# Substitutions in a minibinder against nitrogen regulatory protein P-II

The target is nitrogen regulatory protein P-II: MEMHKAKRVEIIIEAPMERRLTEALVAAGVTGFTILPVLGGSGRSGVWSREGQVSRAGGMVAFICILKEERLDTLLKRAMPLVAHHIGVVSVTDCDVMRAERF

The starting minibinder is: MRFRQIYEKDNQVQFQRGPFITVVRFYIDPDTGKRRGRVSLWDQAEDEYNPVNVSAEEAEAVLASLRAGEKVKLKTKNRELRRLLRRLNALQ

Co-folded model of the target and the binder:
Amino acid sequence: MEMHKAKRVEIIIEAPMERRLTEALVAAGVTGFTILPVLGGSGRSGVWSREGQVSRAGGMVAFICILKEERLDTLLKRAMPLVAHHIGVVSVTDCDVMRAERF
Amino acid sequence: MRFRQIYEKDNQVQFQRGPFITVVRFYIDPDTGKRRGRVSLWDQAEDEYNPVNVSAEEAEAVLASLRAGEKVKLKTKNRELRRLLRRLNALQ
Repeated sequence: MEMHKAKRVEIIIEAPMERRLTEALVAAGVTGFTILPVLGGSGRSGVWSREGQVSRAGGMVAFICILKEERLDTLLKRAMPLVAHHIGVVSVTDCDVMRAERF
Repeated sequence: MRFRQIYEKDNQVQFQRGPFITVVRFYIDPDTGKRRGRVSLWDQAEDEYNPVNVSAEEAEAVLASLRAGEKVKLKTKNRELRRLLRRLNALQ
């Protein structure tokens, strides 16, 4: 079991964009990502919460991608046009991945 | 069938008519300190999402019309908002 250097990319975007972002990541060859519901938050568009919402239209969704640094530019080139045109943010952090096999 | 209010909490009100969801929300623009609005229309059947940033007054007018179950009669120079309103009013 060894640590491997990687990049953790977190993409938070308006929930109605989930399908479009999924399609963009798949088209870019990014096959390993996790989609997380967002319970609420505070940002430039104010405070909000999922509580009582019937639909996802007013909320956000989060994508978590862990990938090698060499793949980062390709991901960003596909994701940033969608994020830049909607409420959203992309963050990138360095991380170590503990795996017996390559991720 | 008209848009029916399905949610109101915090800074937003949501309306639904079949596969269409419209959200009207308000916020304080942190750069200017001015109250602003955002109106969106999400067509879930066609997977088409059109949000527009607008003035608070424009958002209030849209919200009032939706609550009254009426077409939105708003004159605006905002081309994106005019396009959204044409679509919204066609659904009423």

Structures and outcomes alike are computational, so each verdict comes from a prediction rather than an assay.

## Mutant 1

The binder receives arginine in place of Gln14, valine in place of Arg38 and asparagine in place of Asp47. Predicted binding is far weaker than for the starting design, our baseline.

In the baseline, these strand residues all make polar contacts: Gln14 hydrogen-bonds to target Gln53 and Ser55, while Arg38 and Asp47 form salt bridges with target Glu14 and Arg19, respectively. The mutant cannot be placed reliably, but neutral replacements would forfeit both charge pairs.

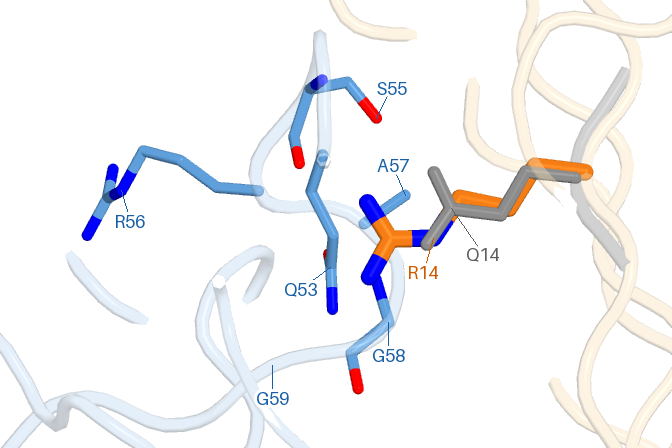
Arginine (orange) in place of Gln14 (gray), overlaid on the baseline pose, with target Gln53, Ser55 and their neighbours in blue. These views use one predicted model apiece and draw its polar contacts as dashes; some don't hold up in repeat predictions, and the text doesn't count them.

## Mutant 2

This mutant has asparagine in place of Gln12, tyrosine in place of Ile21 and methionine in place of Trp42. Its modelled binding is judged worse than the baseline's.

Binder Gln12 normally hydrogen-bonds to the backbone of target Gly58. Ile21 and Trp42 rest against target Ala57, and the tryptophan also covers target Pro16. Resizing these side chains may spoil a close fit, though the new arrangement is uncertain.

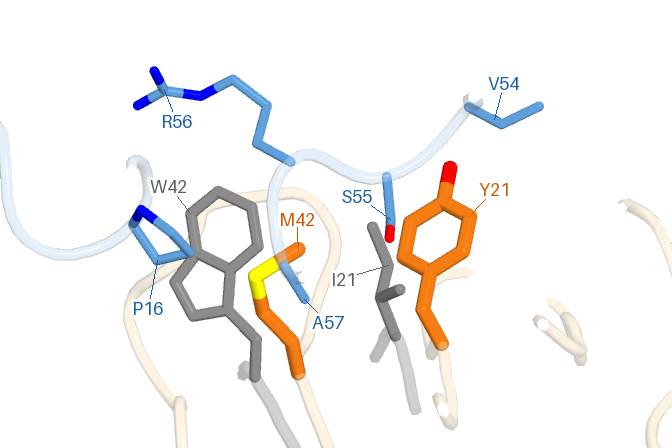
Methionine in place of Trp42 and tyrosine in place of Ile21, with target Pro16, Ser55 and Ala57.

## Mutant 3

Given isoleucine in place of Lys9, threonine in place of Asp47 and proline in place of Tyr49, binding is expected to fall far short of the baseline.

No dependable complex emerges. The substitutions remove the salt-bridge partners of target Glu51 and Arg19, plus a ring that lies against target Glu14, Pro16, Met17 and His86. Proline, lacking a backbone amide hydrogen, may also disrupt the binder's fifth strand.

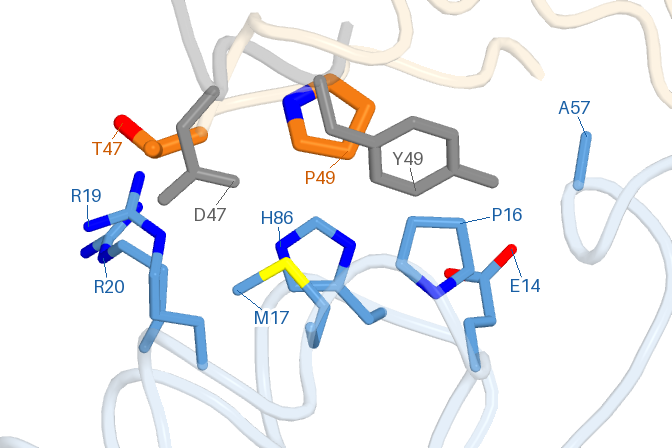
Proline in place of Tyr49 and threonine in place of Asp47, with target Glu14, Pro16, Met17, Arg19 and His86.

## Mutant 4

Take threonine in place of Asn11, valine in place of Ile21 and alanine in place of Arg38: the prediction is weaker binding.

The binder's loop loses Asn11's hydrogen bond to the backbone of target Ser45, and Ala38 gives up arginine's contacts with target Glu14 and Ile87. Val21 keeps target Ala57 and adds Ser55. Unchanged binder Tyr7 also loses its hydrogen bonds to the target, suggesting that the disturbance spreads.

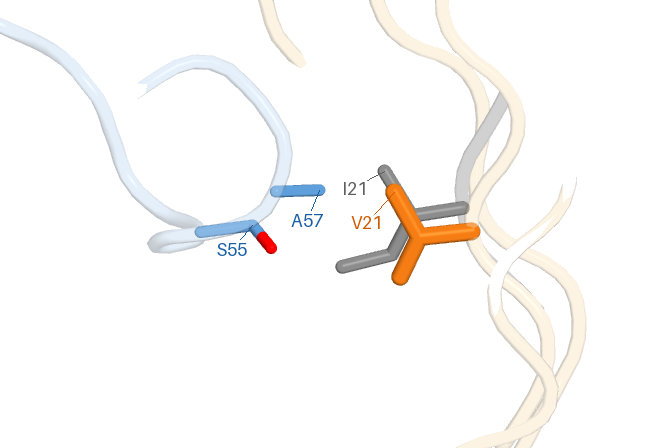
Valine in place of Ile21, with target Ser55 and Ala57.

## Mutant 5

Asparagine in place of Ile28, alanine in place of Pro30 and arginine in place of Ala61 are together predicted to be roughly affinity-neutral. They are not carried forward.

Loop residue Pro30 leans on target Arg44, which alanine only grazes. Binder position 28 is marginal with either side chain, and helix position 61 makes no lasting target contact. The proline's packing therefore seems dispensable here.

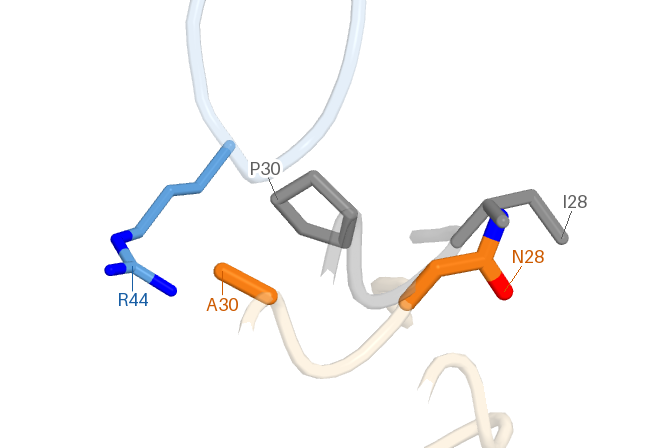
Alanine in place of Pro30 and asparagine in place of Ile28, with target Arg44.

## Mutant 6

Valine in place of Ile21, tyrosine in place of Arg38 and proline in place of Arg79 are predicted to strengthen binding. This mutant becomes the baseline.

On the fourth strand, Tyr38 trades the salt bridge with target Glu14 for a hydrogen bond and packs against both Glu14 and Ile87. A ring tipped with a hydroxyl plausibly suits this partly charged, partly greasy patch. Val21 again adds target Ser55, while helix position 79 stays out of contact. No single substitution can claim the gain.

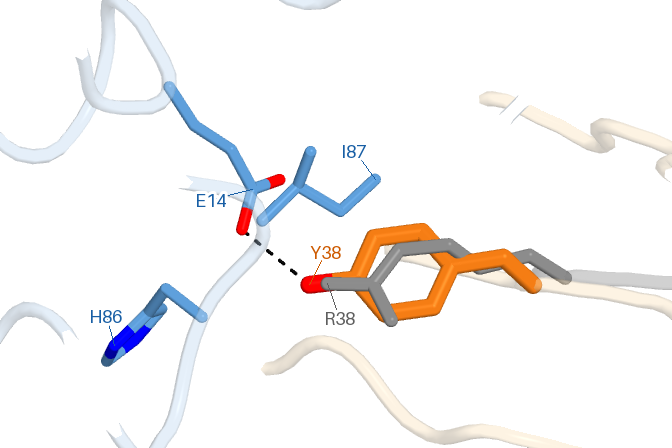
Tyrosine in place of Arg38, with target Glu14, His86 and Ile87.

## Mutant 7

This mutant carries valine in place of both Ile28 and Glu48, threonine in place of Glu80 and isoleucine in place of Arg87. Its computed binding is judged better, and all four join the baseline.

Before and after, binder strand positions 28 and 48 merely brush target Arg44 and Arg20, respectively, and helix positions 80 and 87 have no steady target partner. The contacts do not explain this improvement.

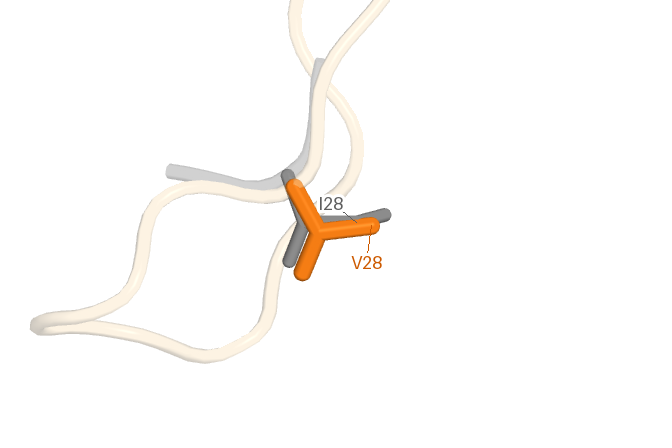
Valine in place of Ile28, with no target residue near enough to draw.

## Mutant 8

Given serine in place of Gln12, aspartate in place of Pro30 and lysine in place of Trp42, the mutant is expected to bind far less well than the baseline.

Its placement is unresolved. Baseline Trp42 spreads across target Pro16, Arg56 and Ala57, where lysine would offer less surface and bring positive charge near an arginine. Serine may also be too short to reach target Gly58.

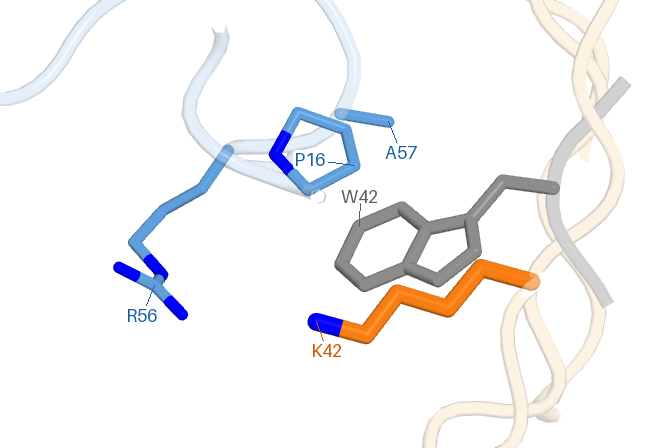
Lysine in place of Trp42, with target Pro16, Arg56 and Ala57.

## Mutant 9

Now consider histidine in place of Phe26, glutamine in place of Asp31 and methionine in place of Trp42: modelled binding is far worse.

With no trustworthy structure, we reason from what is removed. Loop residue Asp31 supplies a salt bridge to target Arg44, and flexible methionine may imitate tryptophan's flat face poorly. Phe26 hardly meets target Ser45, so any effect there may be indirect.

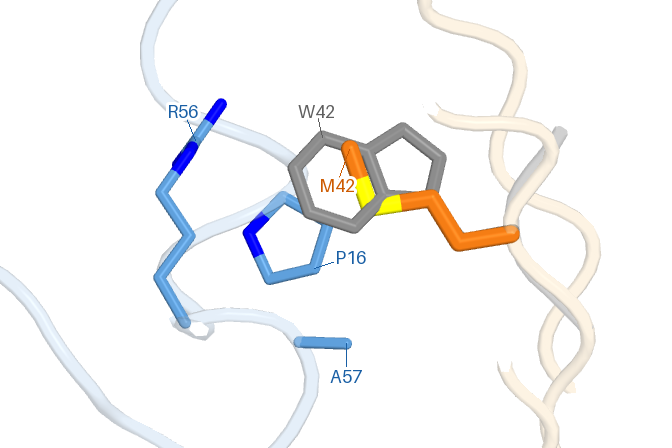
Methionine in place of Trp42, with target Pro16, Arg56 and Ala57.

## Mutant 10

Tyrosine in place of Gln14, threonine in place of Tyr27 and valine in place of Tyr38 are predicted to be strongly affinity-reducing.

In the baseline, Gln14 hydrogen-bonds to target Gln53, Tyr27 rests on target Ser45, and Tyr38 engages target Glu14 and Ile87. The new geometry is uncertain, but short branched residues probably cannot match the rings' reach, and valine's side chain cannot hydrogen-bond.

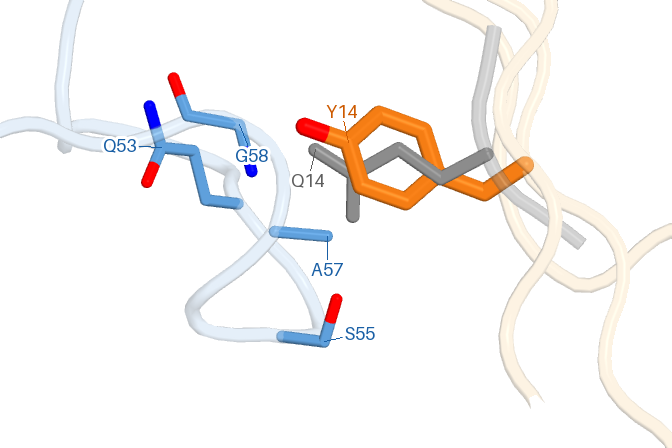
Tyrosine in place of Gln14, with target Gln53, Ser55, Ala57 and Gly58.

## Mutant 11

Methionine in place of Asn11, aspartate in place of Tyr27 and leucine in place of Pro51 are predicted to weaken binding.

Met11 drops the hydrogen bond to the backbone of target Ser45, although Asp27 still touches that residue. Binder position 51 shifts from target His86 to Ile87, and Tyr38 loses its hydrogen bond to target Glu14, perhaps because leucine crowds the same patch.

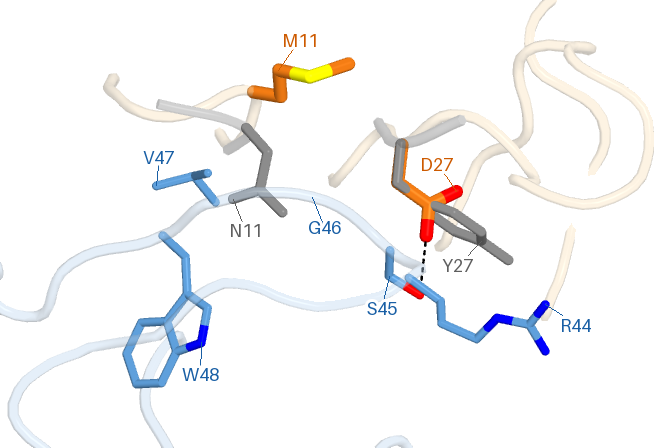
Aspartate in place of Tyr27 and methionine in place of Asn11, with target Arg44 through Trp48.

## Mutant 12

Here the binder has lysine in place of Tyr7, tyrosine in place of Gln12 and histidine in place of Tyr27. Its predicted binding is judged far worse.

On the first strand, Lys7 keeps tyrosine's hydrogen bond to the target backbone at Ser49 but not at Glu51. Tyr12 leaves target Gly58 for Trp48 and Ser49, apparently displacing binder Asp10, which loses those same partners. His27 meets target Arg44 instead of Ser45. New contacts can come at a neighbour's expense.

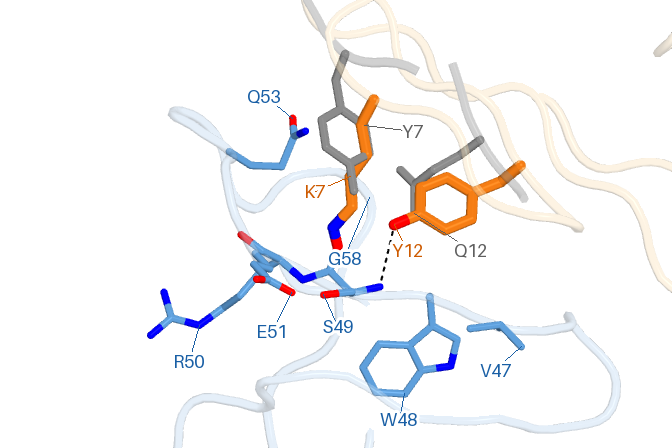
Lysine in place of Tyr7 and tyrosine in place of Gln12, with target Trp48, Ser49, Glu51, Gln53 and Gly58.

## Mutant 13

Given arginine in place of Gln12, isoleucine in place of Gln14 and methionine in place of Val23, binding is expected to trail the baseline by a wide margin.

Arg12 preserves the bond to target Gly58, but nonpolar Ile14 cannot hydrogen-bond to target Gln53, and Met23 loses valine's packing against target Ala57. Binder Tyr7 also lets go of the target backbone, suggesting a poorer fit along this target loop.

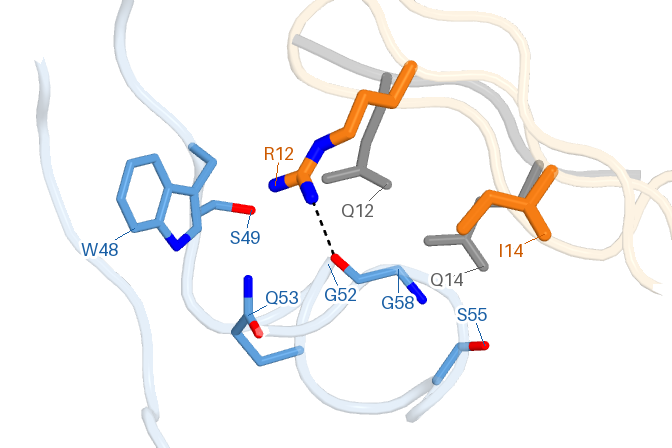
Arginine in place of Gln12 and isoleucine in place of Gln14, with target Trp48, Gln53, Ser55 and Gly58.

## Mutant 14

Take alanine in place of Pro51, serine in place of Ala68 and aspartate in place of Asn78: the prediction is better binding. This is the new baseline.

Pro51 sits against target His86, whereas alanine only skims target Glu14, His85 and His86. Binder positions 68, in a helix, and 78, in a loop, remain out of contact. Removing proline might relax the fifth strand, but these contacts do not account for the gain.

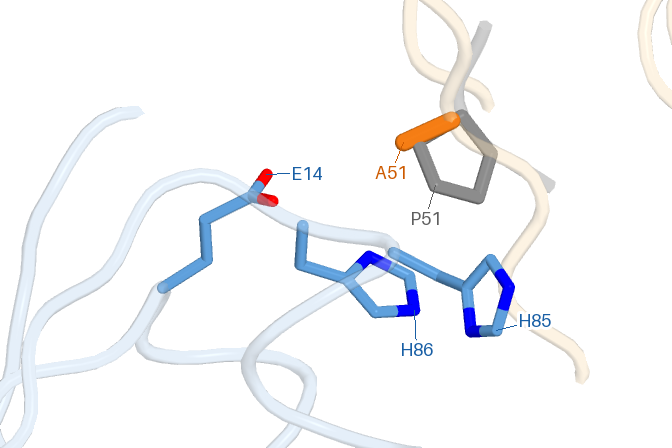
Alanine in place of Pro51, with target Glu14, His85 and His86.

## Mutant 15

Tyrosine in place of both Ile6 and Val23, leucine in place of Arg25 and arginine in place of Asp47 are predicted to weaken binding greatly.

Baseline Asp47 now pairs with both target Arg19 and Arg20, so arginine there would probably be repelled. Leucine cannot reproduce Arg25's hydrogen bond to target Gly58, and Tyr23 may crowd target Ala57. Binder Ile6 is peripheral. These remain inferences, since the complex is not reliably modelled.

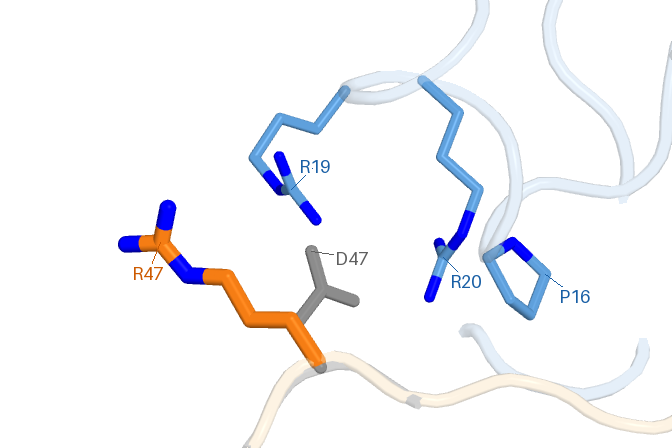
Arginine in place of Asp47, overlaid on the baseline pose, with target Pro16, Arg19 and Arg20.

## Mutant 16

This mutant has tyrosine in place of Asp10, glutamate in place of Gln14 and tryptophan in place of Pro30. Its computed binding is judged much worse.

Tyr10 retains packing against target Val47 and Trp48 but loses aspartate's hydrogen bond to the Ser49 backbone. Binder Glu14 still bonds to target Gln53. Trp30 and neighbouring Asp31 both lose hold of target Arg44, so bulky rings may suit these binder loops poorly.

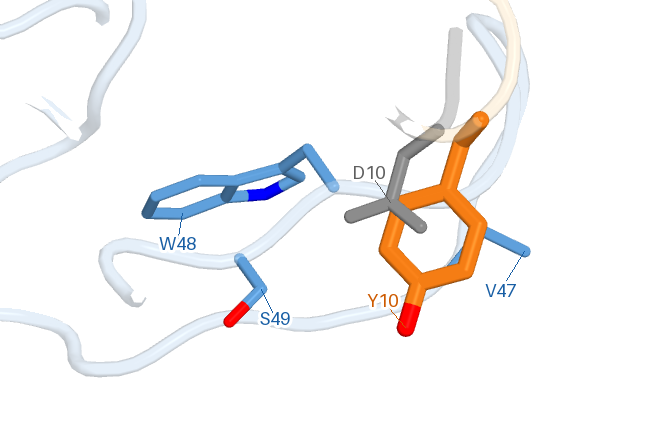
Tyrosine in place of Asp10, with target Val47, Trp48 and Ser49.

## Mutant 17

Given asparagine in place of Tyr27, valine in place of Pro30, arginine in place of Asp31 and proline in place of Tyr38, expected binding falls far below the baseline.

Reversing the charge at binder position 31 removes the salt bridge to target Arg44, which Val30 scarcely reaches. Asn27 retains only target Ser45. Pro38 still touches target Ile87 but loses tyrosine's hydrogen bonds to target Glu14 and the Ile87 backbone.

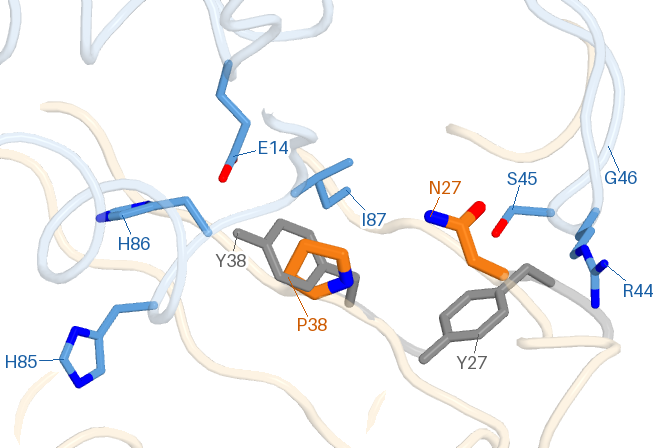
Proline in place of Tyr38 and asparagine in place of Tyr27, with target Glu14, Arg44, Ser45 and Ile87.

## Mutant 18

Serine in place of Asn11, histidine in place of Gln12 and glutamate in place of Asp47 are predicted to be sharply affinity-reducing.

Ser11 and His12 lose the hydrogen bonds to the target backbone at Ser45 and Gly58. Glu47 keeps the salt bridge with target Arg19 but not Arg20, and binder Tyr7 and Asp10 both release target Ser49. Similar polarity appears insufficient when length and shape change.

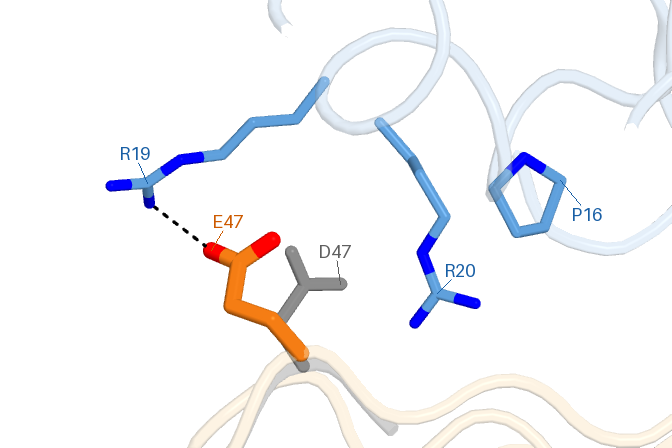
Glutamate in place of Asp47, with target Pro16, Arg19 and Arg20.

## What this target wants from a binder

The best design is mutant 14, which inherits the substitutions of mutants 6 and 7 and is predicted to bind far better than the start, with a confidently modelled interface.

Its sequence is: MRFRQIYEKDNQVQFQRGPFVTVVRFYVDPDTGKRRGYVSLWDQAEDVYNAVNVSAEEAEAVLASLRSGEKVKLKTKDPTLRRLLRILNALQ

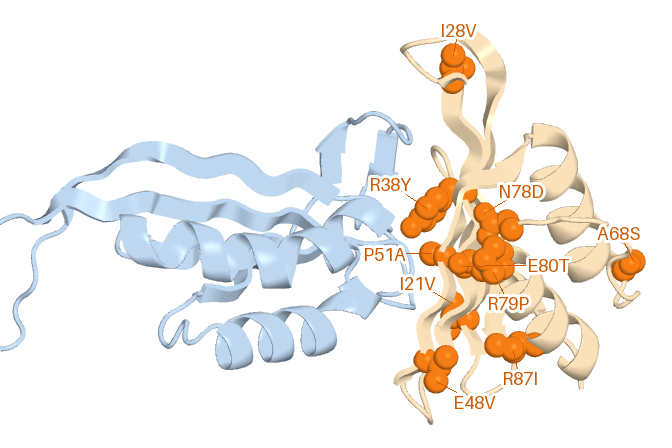
The final complex, with the target pale blue, the binder pale orange and side chains that differ from the start as orange spheres.

Because substitutions always come in groups, preferences at single positions are inferred. Along the target's stretch from Ser45 to Gly58, the predictions favor precisely sized hydrogen-bonding side chains: binder Tyr7, Asp10, Asn11, Gln12, Gln14 and Arg25, most of which engage backbone.

For packing, they favor compact valines at binder positions 21 and 23 against target Ala57, and broad aromatics elsewhere. Tyr27 meets target Arg44 and Ser45, Trp42 covers target Pro16, and Tyr38 and Tyr49 combine ring packing with hydrogen bonds to target Glu14. They also favor complementary charges: binder Lys9 opposite target Glu51, Asp31 opposite target Arg44, and Asp47 opposite target Arg19 and Arg20.

Peripheral binder positions such as 28, 48 and 51 leave some room for change. The predictions disfavor designs that neutralize or reverse the interface aspartates, strip away the aromatic rings, put bulky residues in the contacting loops, or place proline at strand positions 38 or 49.